Antibody variants against osmotically inducible protein C

Osmotically inducible protein C is a bacterial protein from a family associated with defense against peroxides. The site examined here was mostly helical, with nonpolar surface around a methionine, a tyrosine and a proline, bordered by charged side chains. The binder was an antibody Fv. All structures and binding effects described here were computed, not measured.

Target sequence: MAHGTAHIGRDTYRTDIDVSGHRLVADEPTALGGADAGPAPYDLILAGLGACTAITLRMYADRKDWPLDSVDVALRTVKGEHGLEIKRTLTLAGLDEEQRAQLADVAERTPVTLTLKGGLPIHTTLA

Starting design: VH: QVQLVQSGAEVKKPGASVKVSCKASGYTSTHQTAHWVRQAPGQGLEWMGYIDLLYLNTKYNEKFKGKATMTSDTSASTAYMELSSLRSDDTAVYYCARSEFPFSHFLYWGQGTTVTVSS VL: DIVMTQSPSTLSASVGDRVTITCKASQSIFALLAWYQQKPGKAPKLLISDASKLQSGVPSRFSGSGSGTEFTLTISSLQPDDFATYFCQQDRDTPFTFGQGTKLEIK

A model of the two together, with the target as the first chain:
């Protein structure tokens, strides 16, 4: 179960984040009025997707006893016909064509991939 | 020693709903996916969908989208499937089954729940 | 959807016989195929994963082979406990489809 907090004061737009005991700093780029002290919000979305993708593919290959050397997940947001899209490119070292095709199939079903495709309900309250 | 125990048989009228439960007994500490599989009388096996028991993501066979809703209560180690707007052709045995993430072959199976829909 | 076709639909055999059941996929599933045994009134039981990987506790008279689109389940010497219905299932992609089943009956 994931949980976290984010705190921002008057320093535009440094945000101190704690997620499950791990500390991060987020900000905005200077072009958007921030200080570029850390990744922007959508960069953190890409980070979550990249981590889930890499971990799941490593886990799959290891349990198959495949000689997967490395997984590189290149991610970027792009403007599509119906809004923002994510382009994901996988580089899978140490595997043959069939094995890479299997990992590409698995990538389409990773938990964070499914969450981003479908969305989550968000319930807001004031303390 | 892991067992999946499903709720008991149900007799329903057309238009009703039914919610089938599937509880793991014994120790379960790994990341598992709960699948639901239908077997109509005298017929083969038909995969309906799954729910990831850690992250609660779902994926449905398109045939059952809108008919079936899969949920989980991880504190009780129980998966659920609700069937809505029941028809006589929903009469079947419904199995829960589990795979180890990220695989999709089914290591453990419940005993099955017979759902009978008749007027 | 990946269609799985089993043959034969029914197989009559005697104790001691060697039997083979075939499963064909409509497109390559690599080796992502599982075999299940189902007895009347009971849930299926996983026998083989990854086309050829025998599950713990399954007798060594069961074996699986194949890759791509053609797969076989072989029972080298039938025992009375083996008379059941057998299903293949692909686990390459959703929907995770089954073959229609092969009923193995006593001759």
């Amino acid at each position: 179960m994931a949980h976290g907090t984010a705190h921002i004061g008057r320093d535009t737009y440094r945000t101190d984040i704690d997620v499950s005991g791990h500390r991060l700093v987020a900000d905005e780029p200077t072009a958007l009025g921030g200080a570029d002290a850390g990744p922007a919000p959508y960069d953190l979305i890409l980070a979550g997707l990249g981590a889930c993708t890499a971990i799941t593919l490593r886990m799959y290959a290891d349990r198959k006893d495949w000689p997967l050397d490395s997984v590189d997940v290149a991610l970027r947001t792009v403007k599509g016909e119906h809004g923002l899209e994510i382009k994901r490119t996988l580089t899978l070292a140490g595997l043959d064509e069939e094995q890479r095709a299997q990992l590409a199939d698995v990538a389409e079903r990773t938990p964070v991939t499914l969450t981003l495709k479908g969305g989550l309900p968000i319930h807001t309250t004031l303390a | 020693q892991v067992q999946l125990v499903q709720s008991g048989a149900e007799v329903k009228k057309p238009g009703a709903s039914v919610k089938v439960s599937c509880k793991a007994s014994g120790y379960t500490s790994t990341h598992q996916t709960a699948h639901w599989v239908r077997q109509a009388p005298g017929q083969g096996l038909e995969w309906m969908g799954y729910i990831d028991l850690l992250y609660l993501n779902t994926k449905y066979n398109e045939k059952f989208k809108g008919k079936a809703t899969m949920t989980s209560d991880t504190s009780a180690s129980t998966a659920y499937m609700e069937l809505s707007s029941l028809r006589s052709d929903d009469t079947a045995v419904y199995y829960c089954a589990r795979s180890e993430f990220p695989f999709s072959h089914f290591l453990y199976w419940g005993q099955g729940t017979t759902v009978t829909v008749s007027s | 959807d990946i269609v799985m076709t089993q043959s034969p639909s029914t197989l009559s055999a005697s104790v001691g016989d060697r039997v083979t059941i075939t499963c064909k996929a409509s497109q390559s599933i690599f080796a992502l195929l599982a075999w299940y045994q189902q007895k009347p009134g009971k849930a299926p039981k996983l026998l083989i994963s990854d086309a050829s990987k025998l599950q713990s506790g399954v007798p060594s008279r069961f074996s699986g082979s194949g890759s791509g689109t053609e797969f076989t389940l072989t029972i080298s010497s039938l025992q009375p406990d083996d008379f059941a219905t057998y299903f293949c299932q692909q686990d390459r992609d959703t929907p995770f489809t089954f073959g229609q089943g092969t009923k193995l009956e006593i001759k």

H: marks the binder's heavy chain, L: marks its light chain, and target residues have no prefix. Numbering is sequential along each chain rather than by an antibody scheme. Each variant was built on and compared with the best design so far, called the reference.

In the starting model, H:F101, H:P102 and H:F103 of CDR-H3 lay along the helix bearing T56, M59, Y60, R63 and K64, while CDR-H2 met P111. The light chain contributed salt bridges from L:D50 to K64, L:R92 to D105 and L:D93 to R109.

The H:Y55->R/H:F101->V variant showed far poorer predicted binding and was dropped. Both original rings had rested on P111, and H:F101 had also contacted T56 and M59 and made a backbone hydrogen bond to R63. The variant could not be placed reliably, so its contacts are unknown. Replacing one ring with a charge and shrinking the other plausibly removed nonpolar packing, though the two effects were not separated.

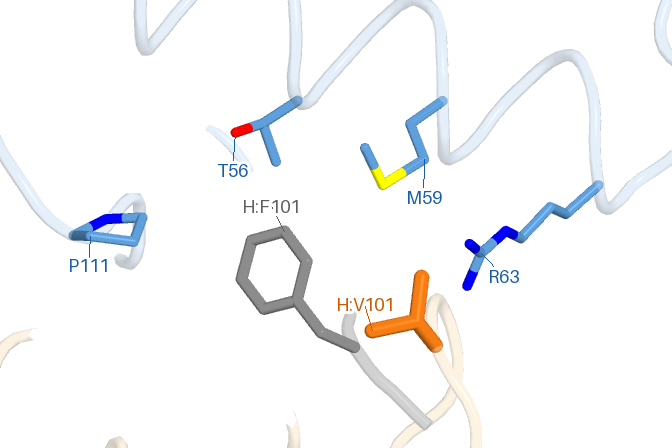
H:F101->V laid onto the earlier pose, with the old side chain gray, the new one orange, and target residues T56, M59, R63 and P111 blue. Here and below, any dashes link polar atoms that lie close in one sampled model; some don't hold up in repeat predictions, and the text doesn't count them.

The computed binding call for L:A31->D was a gain, and this variant became the reference. Alanine had made no lasting contact, whereas aspartate formed a salt bridge with K64 and a hydrogen bond with Q102. Elsewhere, H:E100 gained a salt bridge to R63 and H:N57 lost its hold on P111 and its packing against L114. The likely benefit was a short acidic side chain within reach of both a positive charge and a hydrogen bond donor.

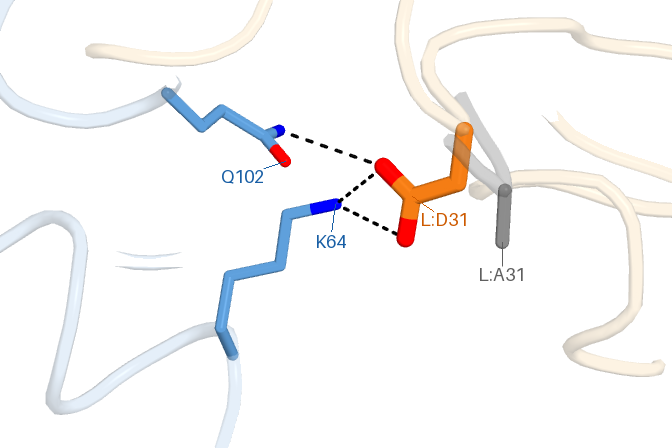
L:A31->D with target residues K64 and Q102.

Relative to the reference, L:K53->T/L:D93->S was predicted to disfavor complex formation, and it was set aside. L:K53 had only grazed R63, but L:D93 had lain against R109 and formed a salt bridge with it. Neither replacement kept a steady contact, and the hydrogen bond from L:D31 to Q102 also disappeared. Losing the charge pair with R109 is a reasonable explanation, although neither mutation was tried alone.

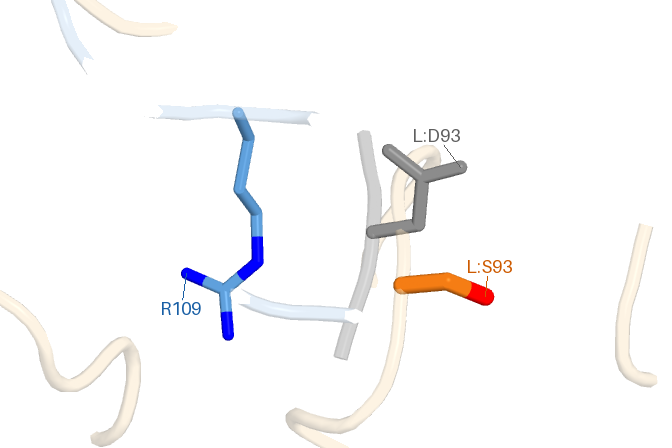
L:D93->S with target residue R109.

Given H:P102->G, the variant was expected to fall short of the reference in binding, so proline stayed. Its ring had pressed against Y60, while glycine only brushed Y60 and R63, and the H:E100 salt bridge to R63 was lost. Glycine has no side chain to pack and frees a backbone that proline restrains, and either change could have hurt.

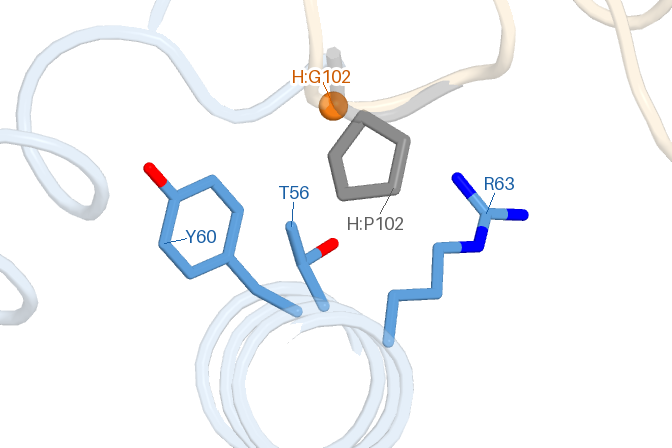
H:P102->G with target residues T56, Y60 and R63.

In the modelling, H:N57->L/L:L32->F appeared to boost binding, and both mutations were carried forward. H:N57 had been only skimming L114, and the new leucine settled against P111. L:L32 had sat loosely near Y60, K64 and Q102, and the larger phenylalanine packed against Y60 and Q102. Closer packing at either position could account for the gain, which came despite losing the H:E100 salt bridge to R63.

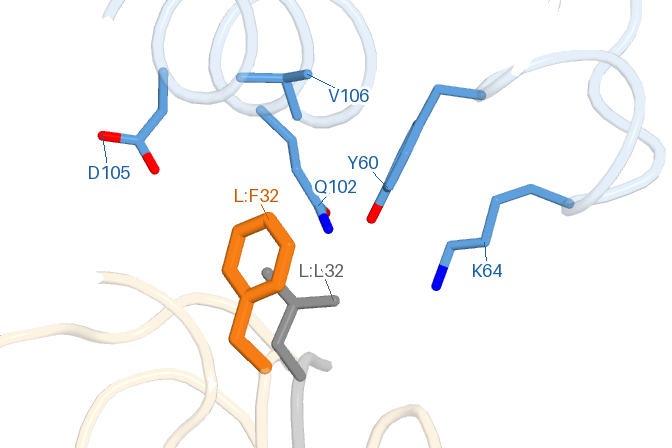
L:L32->F with target residues Y60, K64, Q102, D105 and V106.

The H:T30->D variant's affinity was estimated to be close to that of the reference, which was retained. Threonine had made only glancing contact with R63, and aspartate found no steady partner. An acid in the general vicinity of an arginine was apparently not enough to make a salt bridge.

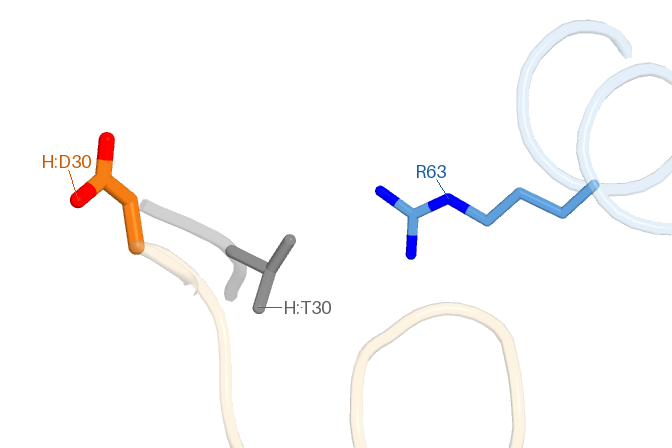
H:T30->D with target residue R63.

The H:Y50->R variant showed essentially unchanged predicted binding and was not kept. Tyrosine and arginine each just reached L114. With so little contact at stake, even an exchange of an aromatic ring for a positive charge seemed to matter little.

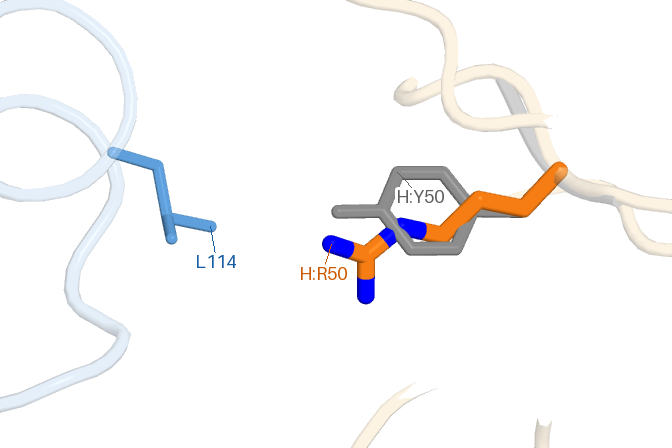
H:Y50->R with target residue L114.

The computed binding call for H:L54->D/H:P102->W was a large loss, and the reference stood. H:L54 and its replacement both only grazed M1. Proline had fitted against M59, Y60 and R63, whereas tryptophan lay against T56 and P111. Its neighbors also gave up packing, H:F101 with T56 and H:F103 with K64. This suggests that the bulky ring disturbed the seating of CDR-H3, though a cost from the new aspartate cannot be excluded.

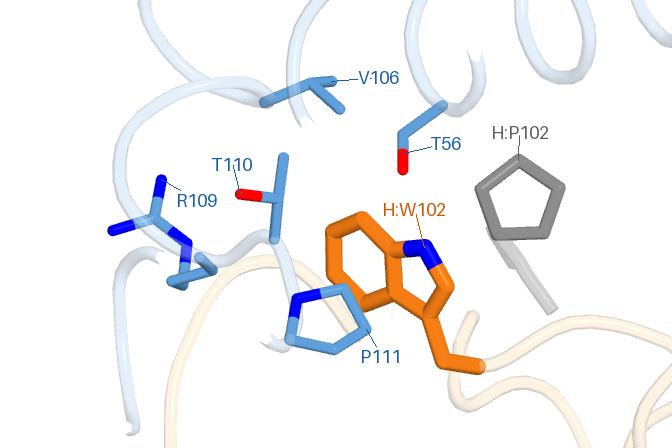
H:P102->W, with the old binder laid onto the new pose, alongside target residues T56, V106, R109, T110 and P111.

Compared with the reference, L:F32->L/L:D93->S seemed to disfavor complex formation in the model, and neither mutation was adopted. Leucine made only light contact where phenylalanine had packed against Y60 and Q102. Serine again gave up both the packing and the salt bridge with R109. Each change thinned the light chain's interface, so both may have contributed.

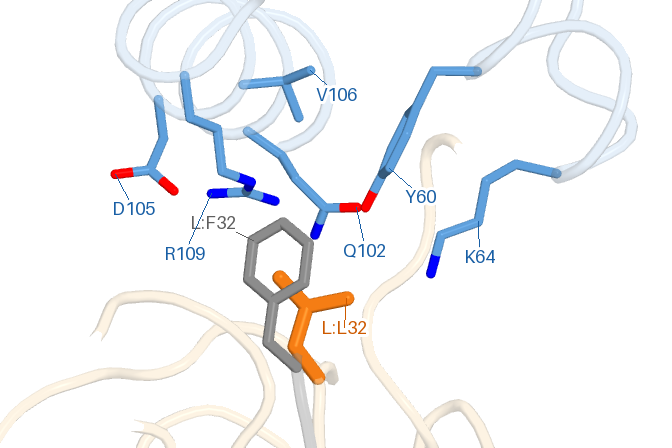
L:F32->L with nearby target residues, including Y60, K64, Q102 and R109.

With L:F30->M/L:D50->Y, the variant was expected to bind less well than the reference and was discarded. Methionine kept the contacts of L:F30 with Q102 and D105 but not A101, and L:R92 stopped packing against D105. Tyrosine leaned on K64 where L:D50 had formed a salt bridge. A neutral ring can cover a lysine but cannot balance its charge, which may explain part of the loss.

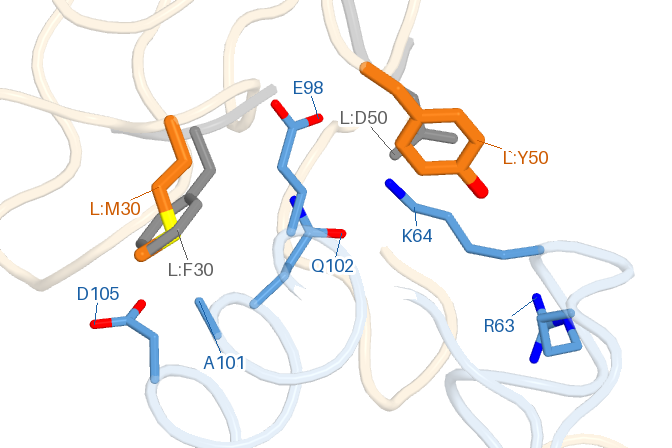
L:F30->M/L:D50->Y with target residues R63, K64, E98, A101, Q102 and D105.

According to the calculations, H:T30->V/L:F32->M appeared to improve binding, and this variant became the reference. Valine had no steady contact where H:T30 had brushed R63. Methionine kept the packing against Y60 but not that against Q102. The contacts do not explain this gain, and it cannot be assigned to either mutation.

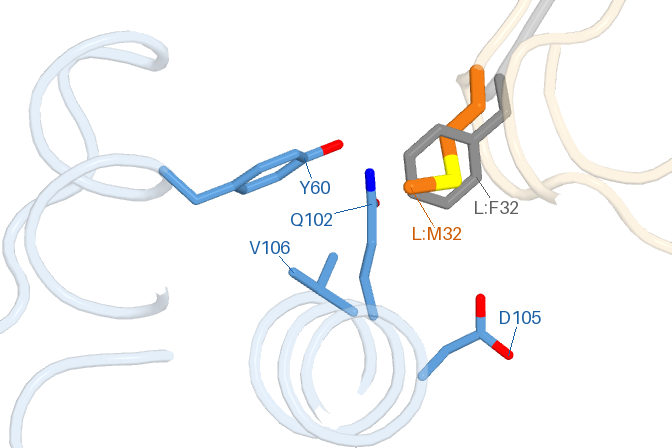
L:F32->M with target residues Y60, Q102, D105 and V106.

The estimated affinity of the H:S104->G variant was about that of the reference, so serine stayed. Neither residue made steady contact with the target. Nearby, H:P102 picked up packing against T56, an added contact that brought no evident benefit.

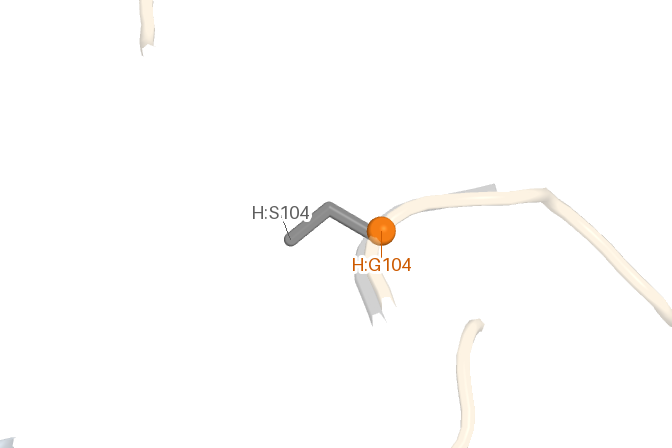
H:S104->G, with no target residue close enough to be drawn.

The H:L57->N variant showed about the same computed binding, and leucine was retained. Restoring the original asparagine removed the contact with P111 and put nothing steady in its place. That packing therefore seemed dispensable here. This hints that L:L32->F mattered more in the earlier paired gain, although the surrounding design had since changed.

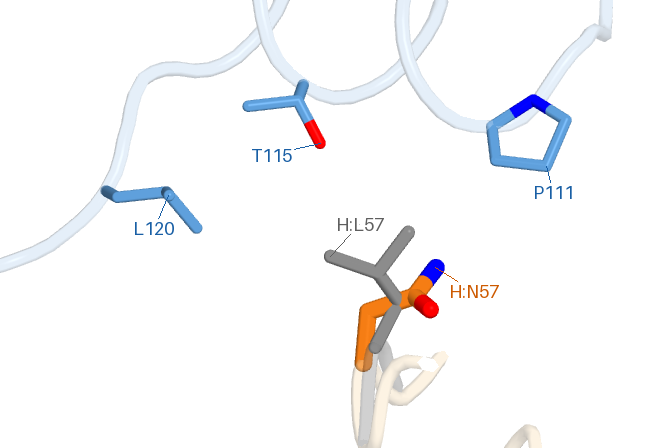
H:L57->N with target residues P111, T115 and L120.

For H:L57->I/L:R92->H, the binding prediction was a loss, and the pair was rejected. Isoleucine left P111 and only grazed T115. Histidine kept the packing against D105 and the backbone hydrogen bond to R109, added hydrogen bonds to both, and packed against R109. It also removed the close approach of two positive charges, L:R92 and R109. However, the salt bridges from L:R92 to D105 and from L:D93 to R109 both vanished. Those charge pairs may have been worth more than a mostly neutral histidine could supply, though isoleucine could share the blame.

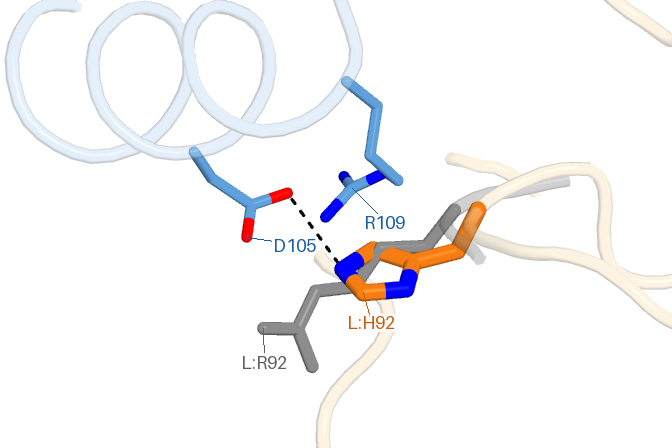
L:R92->H with target residues D105 and R109.

Relative to the reference, H:P102->L/L:D31->Q was predicted to strongly disfavor complex formation, and it was dropped. Leucine contacted T56 and Y60 where proline had contacted M59 and Y60. Glutamine merely brushed K64, W66 and Q102, without the aspartate's salt bridge or hydrogen bond. The size of the loss may reflect giving up a loop restraint and a charged anchor together.

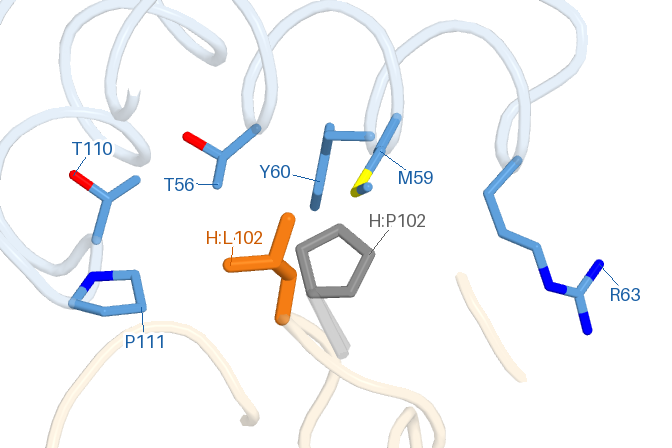
H:P102->L with nearby target residues, including T56, M59, Y60 and R63.

Given H:P102->G on the current reference, the variant was expected to fall short in binding, and proline was kept. Packing against M59 and Y60 dwindled to a faint touch on Y60. The agreement with the earlier glycine variant supports a role for proline's compact ring, its rigidity or both.

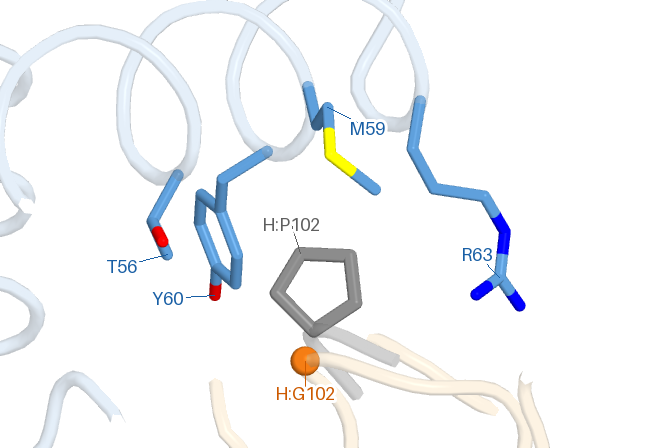
H:P102->G with target residues T56, M59, Y60 and R63.

The best design overall carried H:T30->V/H:N57->L/L:A31->D/L:L32->M. It was predicted to bind far better than the starting design, and its interface was modelled with confidence.

Final design: VH: QVQLVQSGAEVKKPGASVKVSCKASGYTSVHQTAHWVRQAPGQGLEWMGYIDLLYLLTKYNEKFKGKATMTSDTSASTAYMELSSLRSDDTAVYYCARSEFPFSHFLYWGQGTTVTVSS VL: DIVMTQSPSTLSASVGDRVTITCKASQSIFDMLAWYQQKPGKAPKLLISDASKLQSGVPSRFSGSGSGTEFTLTISSLQPDDFATYFCQQDRDTPFTFGQGTKLEIK

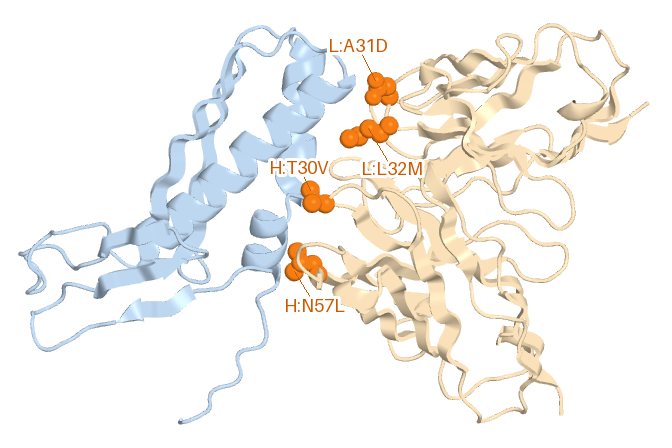
The whole final complex, with the target pale blue, the binder pale orange and the side chains that differ from the start as orange spheres.

Taken together, the predictions favored a nonpolar center with charge pairs beside it. In the center, the aromatic H:F101 and H:F103 flanked H:P102 along the helix from T56 to K64, with H:Y55 against P111. Proline beat glycine directly, and paired variants that put leucine or tryptophan there fared far worse. L:M32 added nonpolar contact with Y60, and designs with methionine or phenylalanine at that position ranked above those with leucine, always alongside another mutation.

Among the charged positions, the predictions favored acids at L:D31 and L:D50 facing K64, an acid at L:D93 facing R109, and a base at L:R92 facing D105. Only L:D31 was tested by itself. Single mutations of H:T30, H:Y50, H:L57 and H:S104 made little difference. For this target, the predictions argued against trading these light-chain salt bridges for neutral contacts, loosening or crowding the tip of CDR-H3, and removing both aromatic rings from P111.